Scientist: The target is a GNAT family protein from Actinomycetes, with the sequence MTSVRIVQLDLEAIRALAGGDLDAAQRLAPAGGDLDAAQRLAPVPLSPWLVSEHPRSVWRRRAAQVVETPADLAWVTGLIVADEIGQAVGAGGFHAAPDEHGMVEAGYGVDPDFQRRGYARATLRTLIARARSEPAARVFRLTISPDNGPSLALARQFPFVEVGEQWDDEDGLETIYEMPVV

The starting minibinder is MRELRLGIGEEAVEYLDSLSPEELARWDAFFDEKAEEMEELYGEDGYRRNRRNWRRFRRRYLR

A model of the two together, with the target as the first chain:
Amino acid sequence: MTSVRIVQLDLEAIRALAGGDLDAAQRLAPAGGDLDAAQRLAPVPLSPWLVSEHPRSVWRRRAAQVVETPADLAWVTGLIVADEIGQAVGAGGFHAAPDEHGMVEAGYGVDPDFQRRGYARATLRTLIARARSEPAARVFRLTISPDNGPSLALARQFPFVEVGEQWDDEDGLETIYEMPVV
Amino acid sequence: MRELRLGIGEEAVEYLDSLSPEELARWDAFFDEKAEEMEELYGEDGYRRNRRNWRRFRRRYLR
Repeated sequence: MTSVRIVQLDLEAIRALAGGDLDAAQRLAPAGGDLDAAQRLAPVPLSPWLVSEHPRSVWRRRAAQVVETPADLAWVTGLIVADEIGQAVGAGGFHAAPDEHGMVEAGYGVDPDFQRRGYARATLRTLIARARSEPAARVFRLTISPDNGPSLALARQFPFVEVGEQWDDEDGLETIYEMPVV
Repeated sequence: MRELRLGIGEEAVEYLDSLSPEELARWDAFFDEKAEEMEELYGEDGYRRNRRNWRRFRRRYLR
């Protein structure tokens, strides 16, 4: 059974990833969290994909964001760690803490070498459960390009409803999907 | 007129079956709020269809 954890990073680790310094990020990576303490946890192995172009753009945004709004550190993009292999297979999290209307928006990506193993679905399950546990979170949002068939197929497995559209400067038109998480 | 559908895959069924009566009431309110919001902003009645579809689904497949 596929399961993942979202492992939060501190600012120093986010900056290392943003700078493309995988070796520094690896030294700063947190232990697996759920591993037996008797194992003397090693840092979670990081995929080189985490410092590729698109993830680095996300890490740069998150580093700047957390400096401006430190409370967001507990919510923003972290590591997707696959429990069965003890390894980071992607990056995912929320764009920010819940807004004034209780909305949280999630984003995630899985390293192509680890795709088609249920990790994206497990990530979405985990993020929804996190939002459901948070009293301030009332609505879970995804924004998905109409051209992104795989993401649309995944979202349809969950009780999302199409509620609107928005323009993204990088990706153009995106469809907004929401579900209540109260 | 295009019918807007609620996702009904395996994850959706599991999630919706887990809802308490209080949580189901919040889902009802969500659809009411979205129907009002979209009508005010765009004059569209698509969210009224979503509310009807949700009520039909709830009655047919949930408690």

Colleague: The structures and binding effects here are model predictions, so experiments might show something different.

Scientist: Is the mutant with E10->L and E11->M, in the binder's first helix, expected to keep, gain or lose binding?

Colleague: Likely to keep it, so the parent sequence stays. Position 10 hardly meets the target. Binder E11 forms salt bridges with target R121 and R125, which neutral methionine cannot. The pose shifts, and binder I8 settles against target R156 and Y177, perhaps compensating.

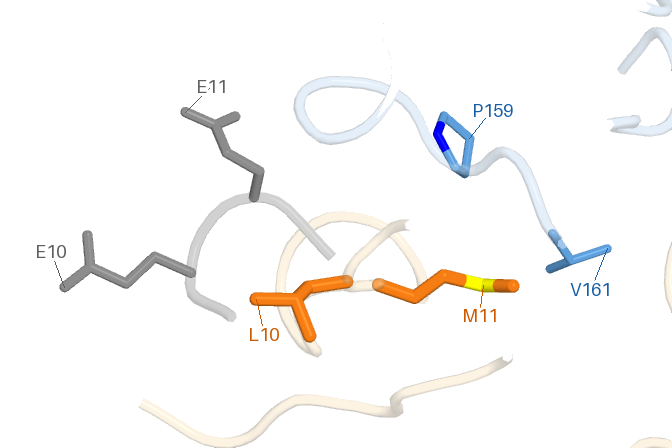
E11->M and E10->L near target P159 and V161, with the old binder overlaid on the new pose, old side chains gray, new ones orange and target residues blue. In every panel, a dashed line is a polar contact in that particular model; the text counts only contacts that most of the models share.

Scientist: Would you label F30->L, in the second helix, a predicted gain, loss or neutral?

Colleague: A loss. The phenylalanine ring rests on target E178 and P180. In a shifted pose, leucine keeps P180 but trades E178 for R138, suggesting that this surface suits a broad ring.

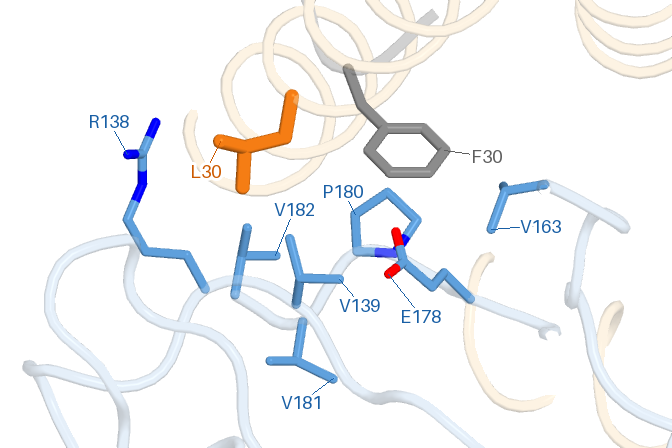
F30->L beside target R138, E178 and P180.

Scientist: How does predicted affinity change with G7->N, in the opening loop?

Colleague: It falls. Binder G7 makes a backbone hydrogen bond with target F160, whereas asparagine only grazes target R156. Glycine's flexibility may let the loop approach closely.

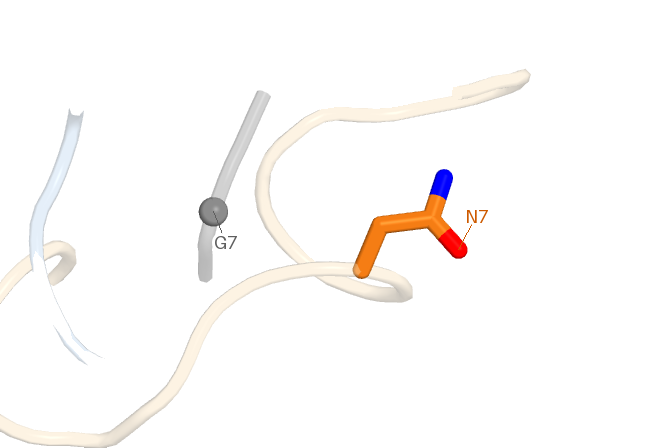
G7->N, with the old binder overlaid on the new pose and no target residue close enough to draw.

Scientist: With D32->E in the second helix and N50->F in the third, would the modelled complex be more or less stable?

Colleague: More stable, and both swaps enter the parent sequence. Position 32 has no lasting target contact either way. Binder N50 only brushes target V161 and E162, while phenylalanine packs against V161. Covering that nonpolar valine plausibly helps, though the swaps arrive together.

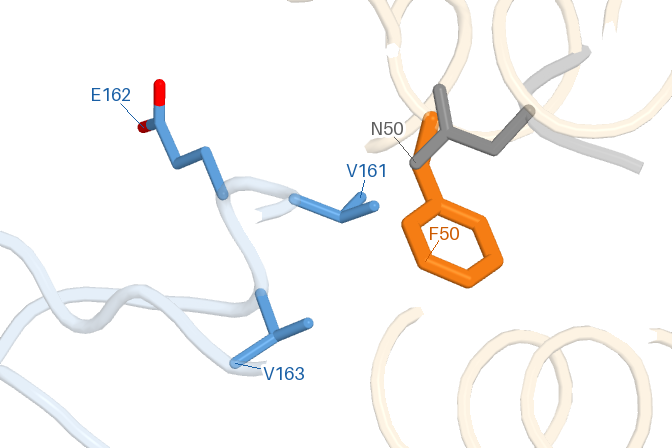
N50->F beside target V161, E162 and V163.

Scientist: Can A12->V in the first helix, with F31->Q in the second, out-bind the parent sequence?

Colleague: No, it is predicted to fall far short, with no reliable placement on the target. Binder A12 nestles against target F158 and P159, and binder F31 against V161. Branched valine may crowd the first spot, or polar glutamine may suit the second poorly.

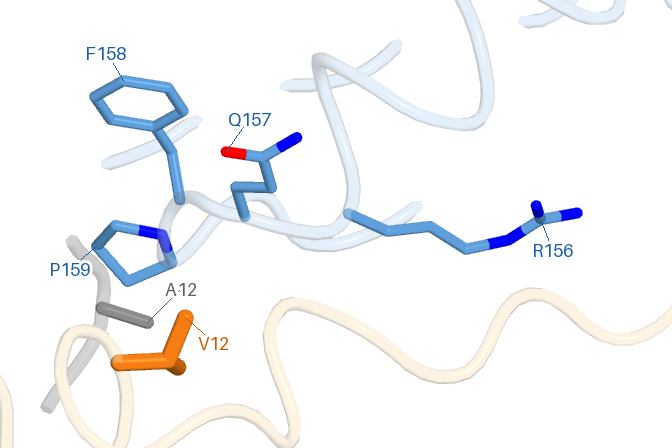
A12->V beside target R156, Q157, F158 and P159.

Scientist: True or false: the mutant with Y15->E and K34->L is expected to outperform the parent sequence.

Colleague: False, it would underperform badly, and its pose is uncertain. In the first helix, Y15 lies against target R132, P159 and M179. In the second, K34 pairs with target E178. Losing the ring, the positive charge or both could explain it.

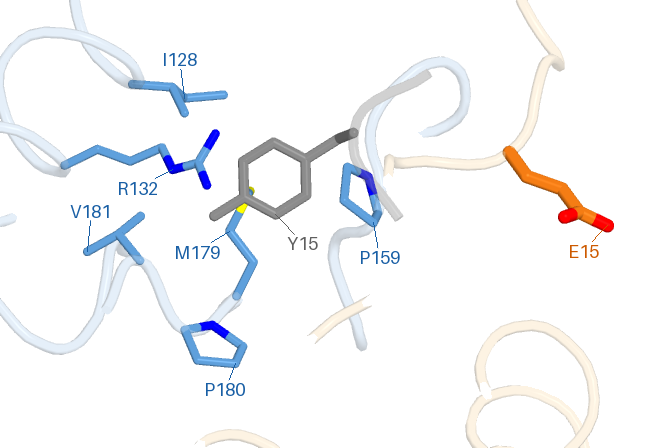
Y15->E overlaid on the earlier pose, near target R132, P159 and M179.

Scientist: Should I expect the loop swaps I8->T and S20->T to keep, gain or lose binding?

Colleague: Likely to gain it, so both join the parent sequence. Binder I8 only skims target R156, and neither threonine has a persistent target contact. The contacts don't explain this gain.

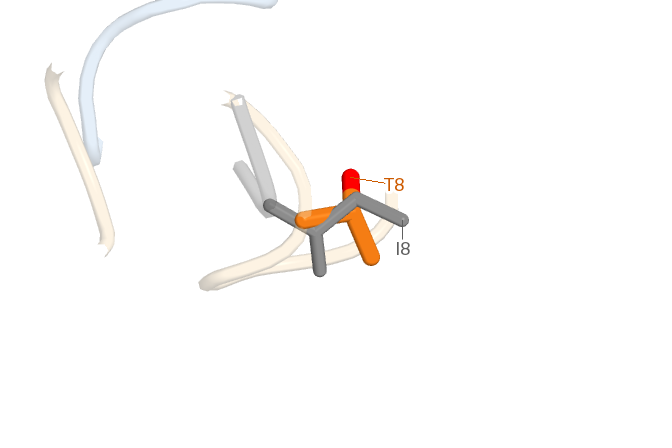
I8->T, with no target residue close enough to draw.

Scientist: Is F30->W with E36->K, both in the second helix, a predicted gain, loss or neutral?

Colleague: A large loss. Tryptophan keeps phenylalanine's contacts with target E178 and P180 and exchanges V139 for V161. Position 36 stays off the interface despite its charge reversal. Neither change offers a clear explanation.

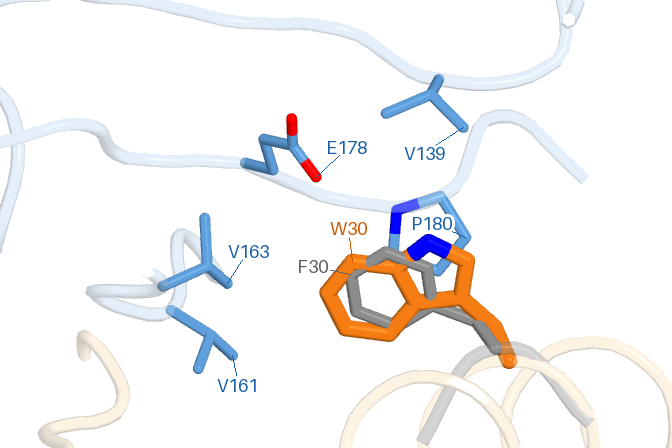
F30->W among target V139, V161, V163, E178 and P180.

Scientist: What does K34->P do to predicted affinity?

Colleague: It falls sharply. The salt bridge to target E178 disappears, as does binder F30's packing on that residue. Proline also lacks the backbone NH that a helix needs, so it may distort the second helix.

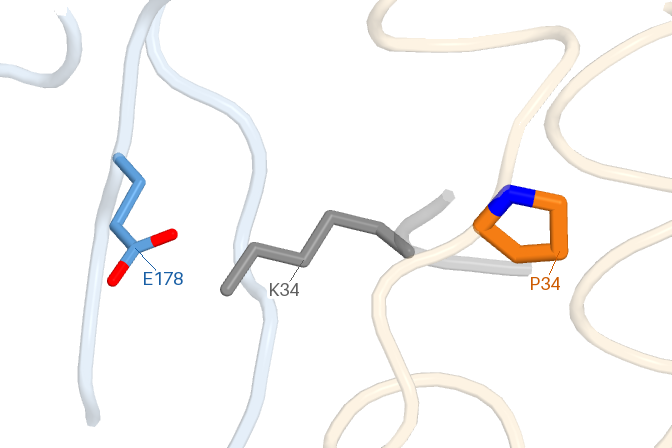
K34->P near target E178.

Scientist: Would F30->W with F31->A make the modelled complex more or less stable?

Colleague: More stable, and the parent sequence takes both. Binder W30 spans target V161, V163, E178 and P180, and hydrogen-bonds to E178, which phenylalanine's ring cannot do. Alanine gives up F31's contact with V161, while binder W54 now reaches that valine. Since W30 fares poorly alongside F31 and K36, it may need a smaller neighbour, but no mutant isolates that.

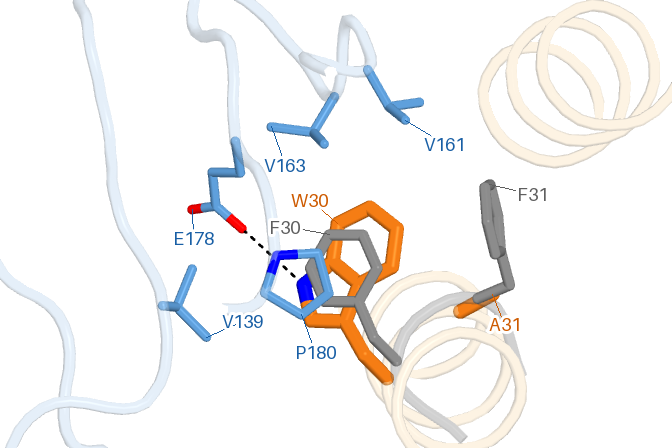
F30->W and F31->A near target V161, V163, E178 and P180.

Scientist: Can E11->K with L16->I, both in the first helix, out-bind the parent sequence?

Colleague: No, it is predicted to fall well short. Isoleucine still touches target P159, as leucine does. Lysine loses E11's contacts, including salt bridges to target R121 and R125. Those arginines may repel it, which would fit the milder outcome with neutral methionine.

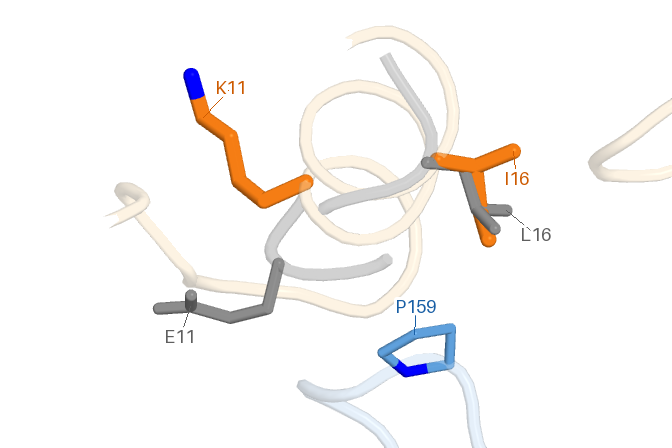
E11->K and L16->I near target P159, with the old binder overlaid on the new pose.

Scientist: True or false: R26->H in the second helix, with F57->Y in the third, is expected to outperform the parent sequence.

Colleague: False, it would underperform by a wide margin. Histidine replaces a like-charge encounter with target R138 with a hydrogen bond, which looks helpful. But binder F57 covers target P159, F160 and V161, while tyrosine scarcely reaches P159, and binder W30 loses its bond to target E178. The added hydroxyl may fit this nonpolar patch poorly.

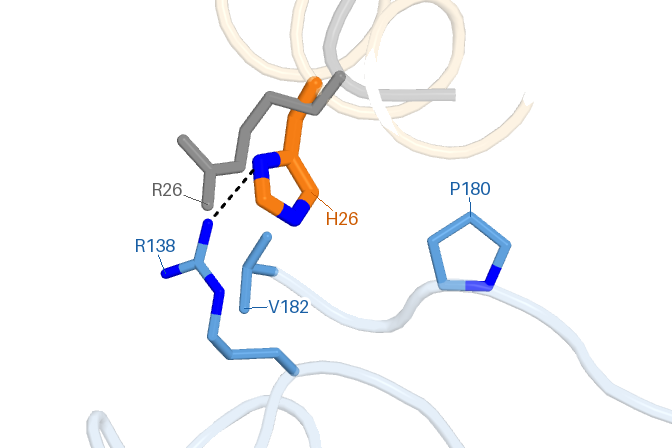
R26->H beside target R138, P180 and V182.

Scientist: Is the K34->N mutant expected to keep, gain or lose binding?

Colleague: Likely to lose a great deal, with no dependable pose. Binder K34 lies along target V163 and pairs with E178, despite the nearby positive R141. Asparagine is shorter and uncharged, so this single swap suggests that reach and charge matter.

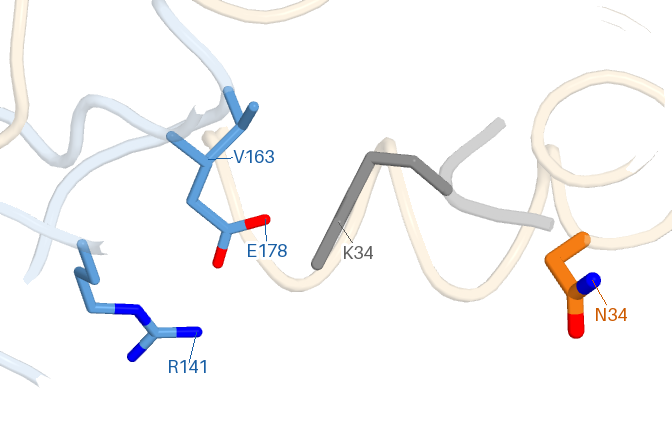
K34->N overlaid on the earlier pose, near target R141, V163 and E178.

Scientist: How would you label E11->W with F57->M: predicted gain, loss or neutral?

Colleague: Loss. Tryptophan trades E11's salt bridges for packing against target R125, I128, F158 and P159. Methionine keeps target P159 and V161 but lets go of F160. The new packing apparently doesn't repay what is lost.

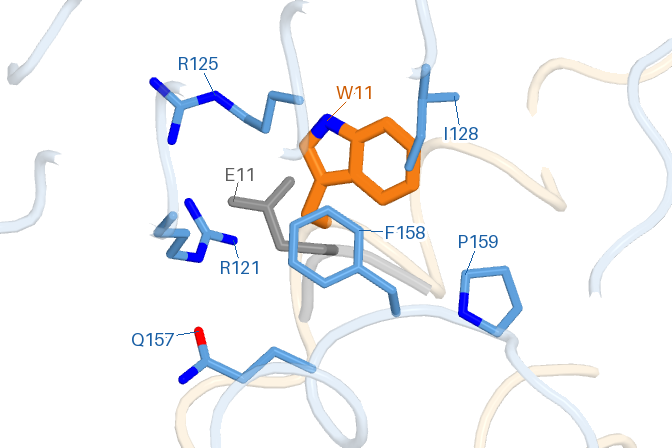
E11->W among target R121, R125, I128, Q157, F158 and P159.

Scientist: What happens to predicted affinity with G9->H, in the first helix?

Colleague: It rises, and H9 joins the parent sequence. Glycine only grazes target R156 and Q157, whereas histidine's backbone hydrogen-bonds to Q157. Binder M1 and R2 now meet target R132, while binder E11 loses its salt bridges. The benefit may come from a rearranged N-terminal stretch more than from the histidine ring.

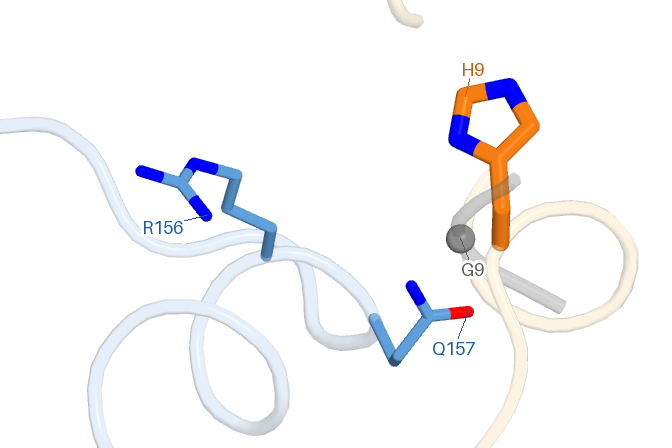
G9->H beside target R156 and Q157.

Scientist: With L6->V in the opening loop and H9->L, is the modelled complex more or less stable?

Colleague: Much less stable, with no trustworthy placement. Binder L6 now packs against target I128, F158 and P159, and shorter valine may not fill that space. Replacing H9 could also undo the arrangement around target Q157.

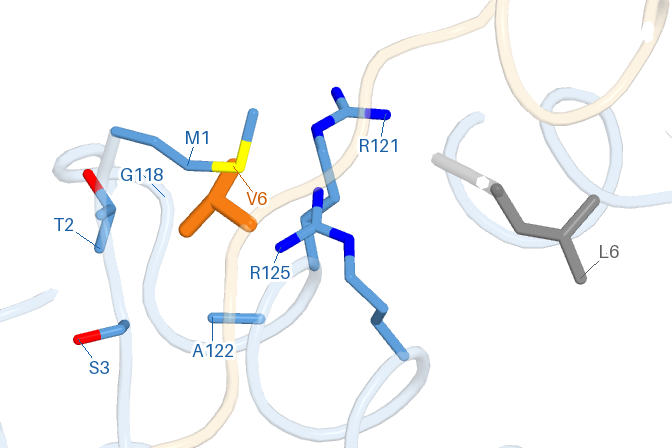
L6->V overlaid on the earlier pose, near target G118, R121, A122 and R125.

Scientist: Can R26->Q with W30->F out-bind the parent sequence?

Colleague: No, it is predicted to fall far short, without a convincing pose. Binder R26 hydrogen-bonds to the backbone of target V181 and rests on V182, which glutamine may not manage. Phenylalanine cannot keep W30's bond to target E178, and with A31 next door it may leave V161 poorly covered.

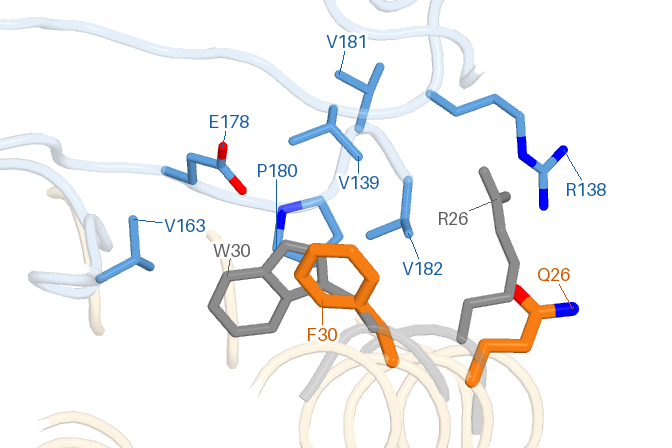
W30->F and R26->Q overlaid on the earlier pose, near target R138, E178, P180 and V182.

Scientist: True or false: G7->N with Y15->K is expected to outperform the parent sequence.

Colleague: False, it would do far worse, and its position on the target is unresolved. Binder G7's backbone now bonds to target R121, while binder Y15 packs on target P159 and bonds to V182's backbone. The result echoes the earlier setbacks at both positions, without separating them.

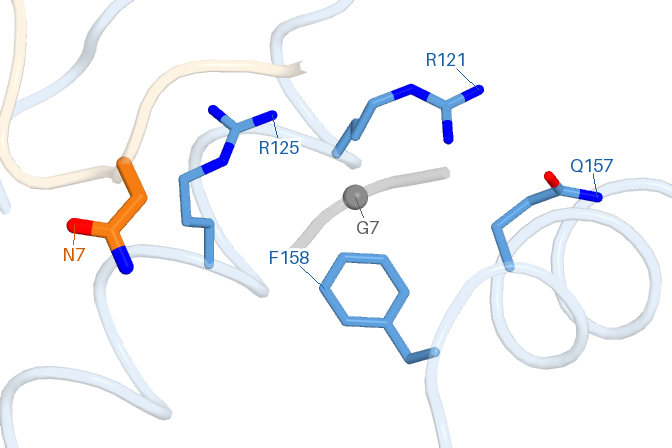
G7->N overlaid on the earlier pose, near target R121, R125, Q157 and F158.

Scientist: Which design comes out best overall?

Colleague: The one carrying I8->T, G9->H, S20->T, F30->W, F31->A, D32->E and N50->F. It is predicted to bind far better than the start, with a confidently modelled interface: MRELRLGTHEEAVEYLDSLTPEELARWDAWAEEKAEEMEELYGEDGYRRFRRNWRRFRRRYLR

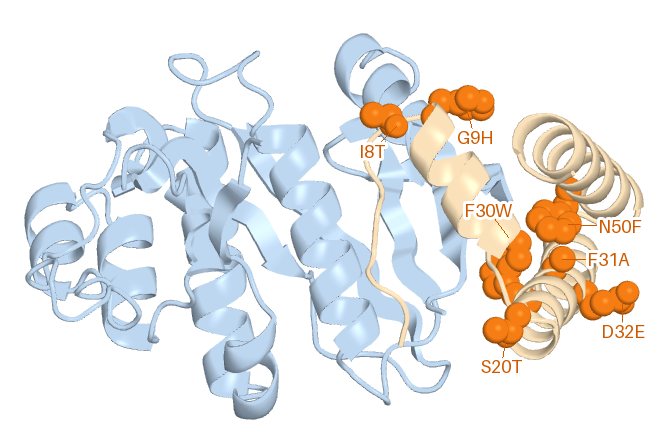
The whole final complex, with the target pale blue, the binder pale orange and side chains that differ from the start as orange spheres.

Scientist: What does this target want from a binder?

Colleague: The predictions favor nonpolar coverage of target P159, V161, V163 and P180, chiefly by binder aromatics Y15, W27, W30, F50, W54 and F57. Target E178 suits a hydrogen bond from W30, with small A31 next door, and a salt bridge from the long, positive K34. Near the binder's N-terminus, they favor leucines at 4 and 6 against target I128, glycine at 7, histidine at 9 and a small residue at 12, with arginine farther along at 26.

They disfavor asparagine at 7, leucine at 30, and asparagine or proline at 34. With less certainty, because those swaps come in pairs, they also argue against lysine at 11, a charge at 15, and tyrosine or methionine at 57.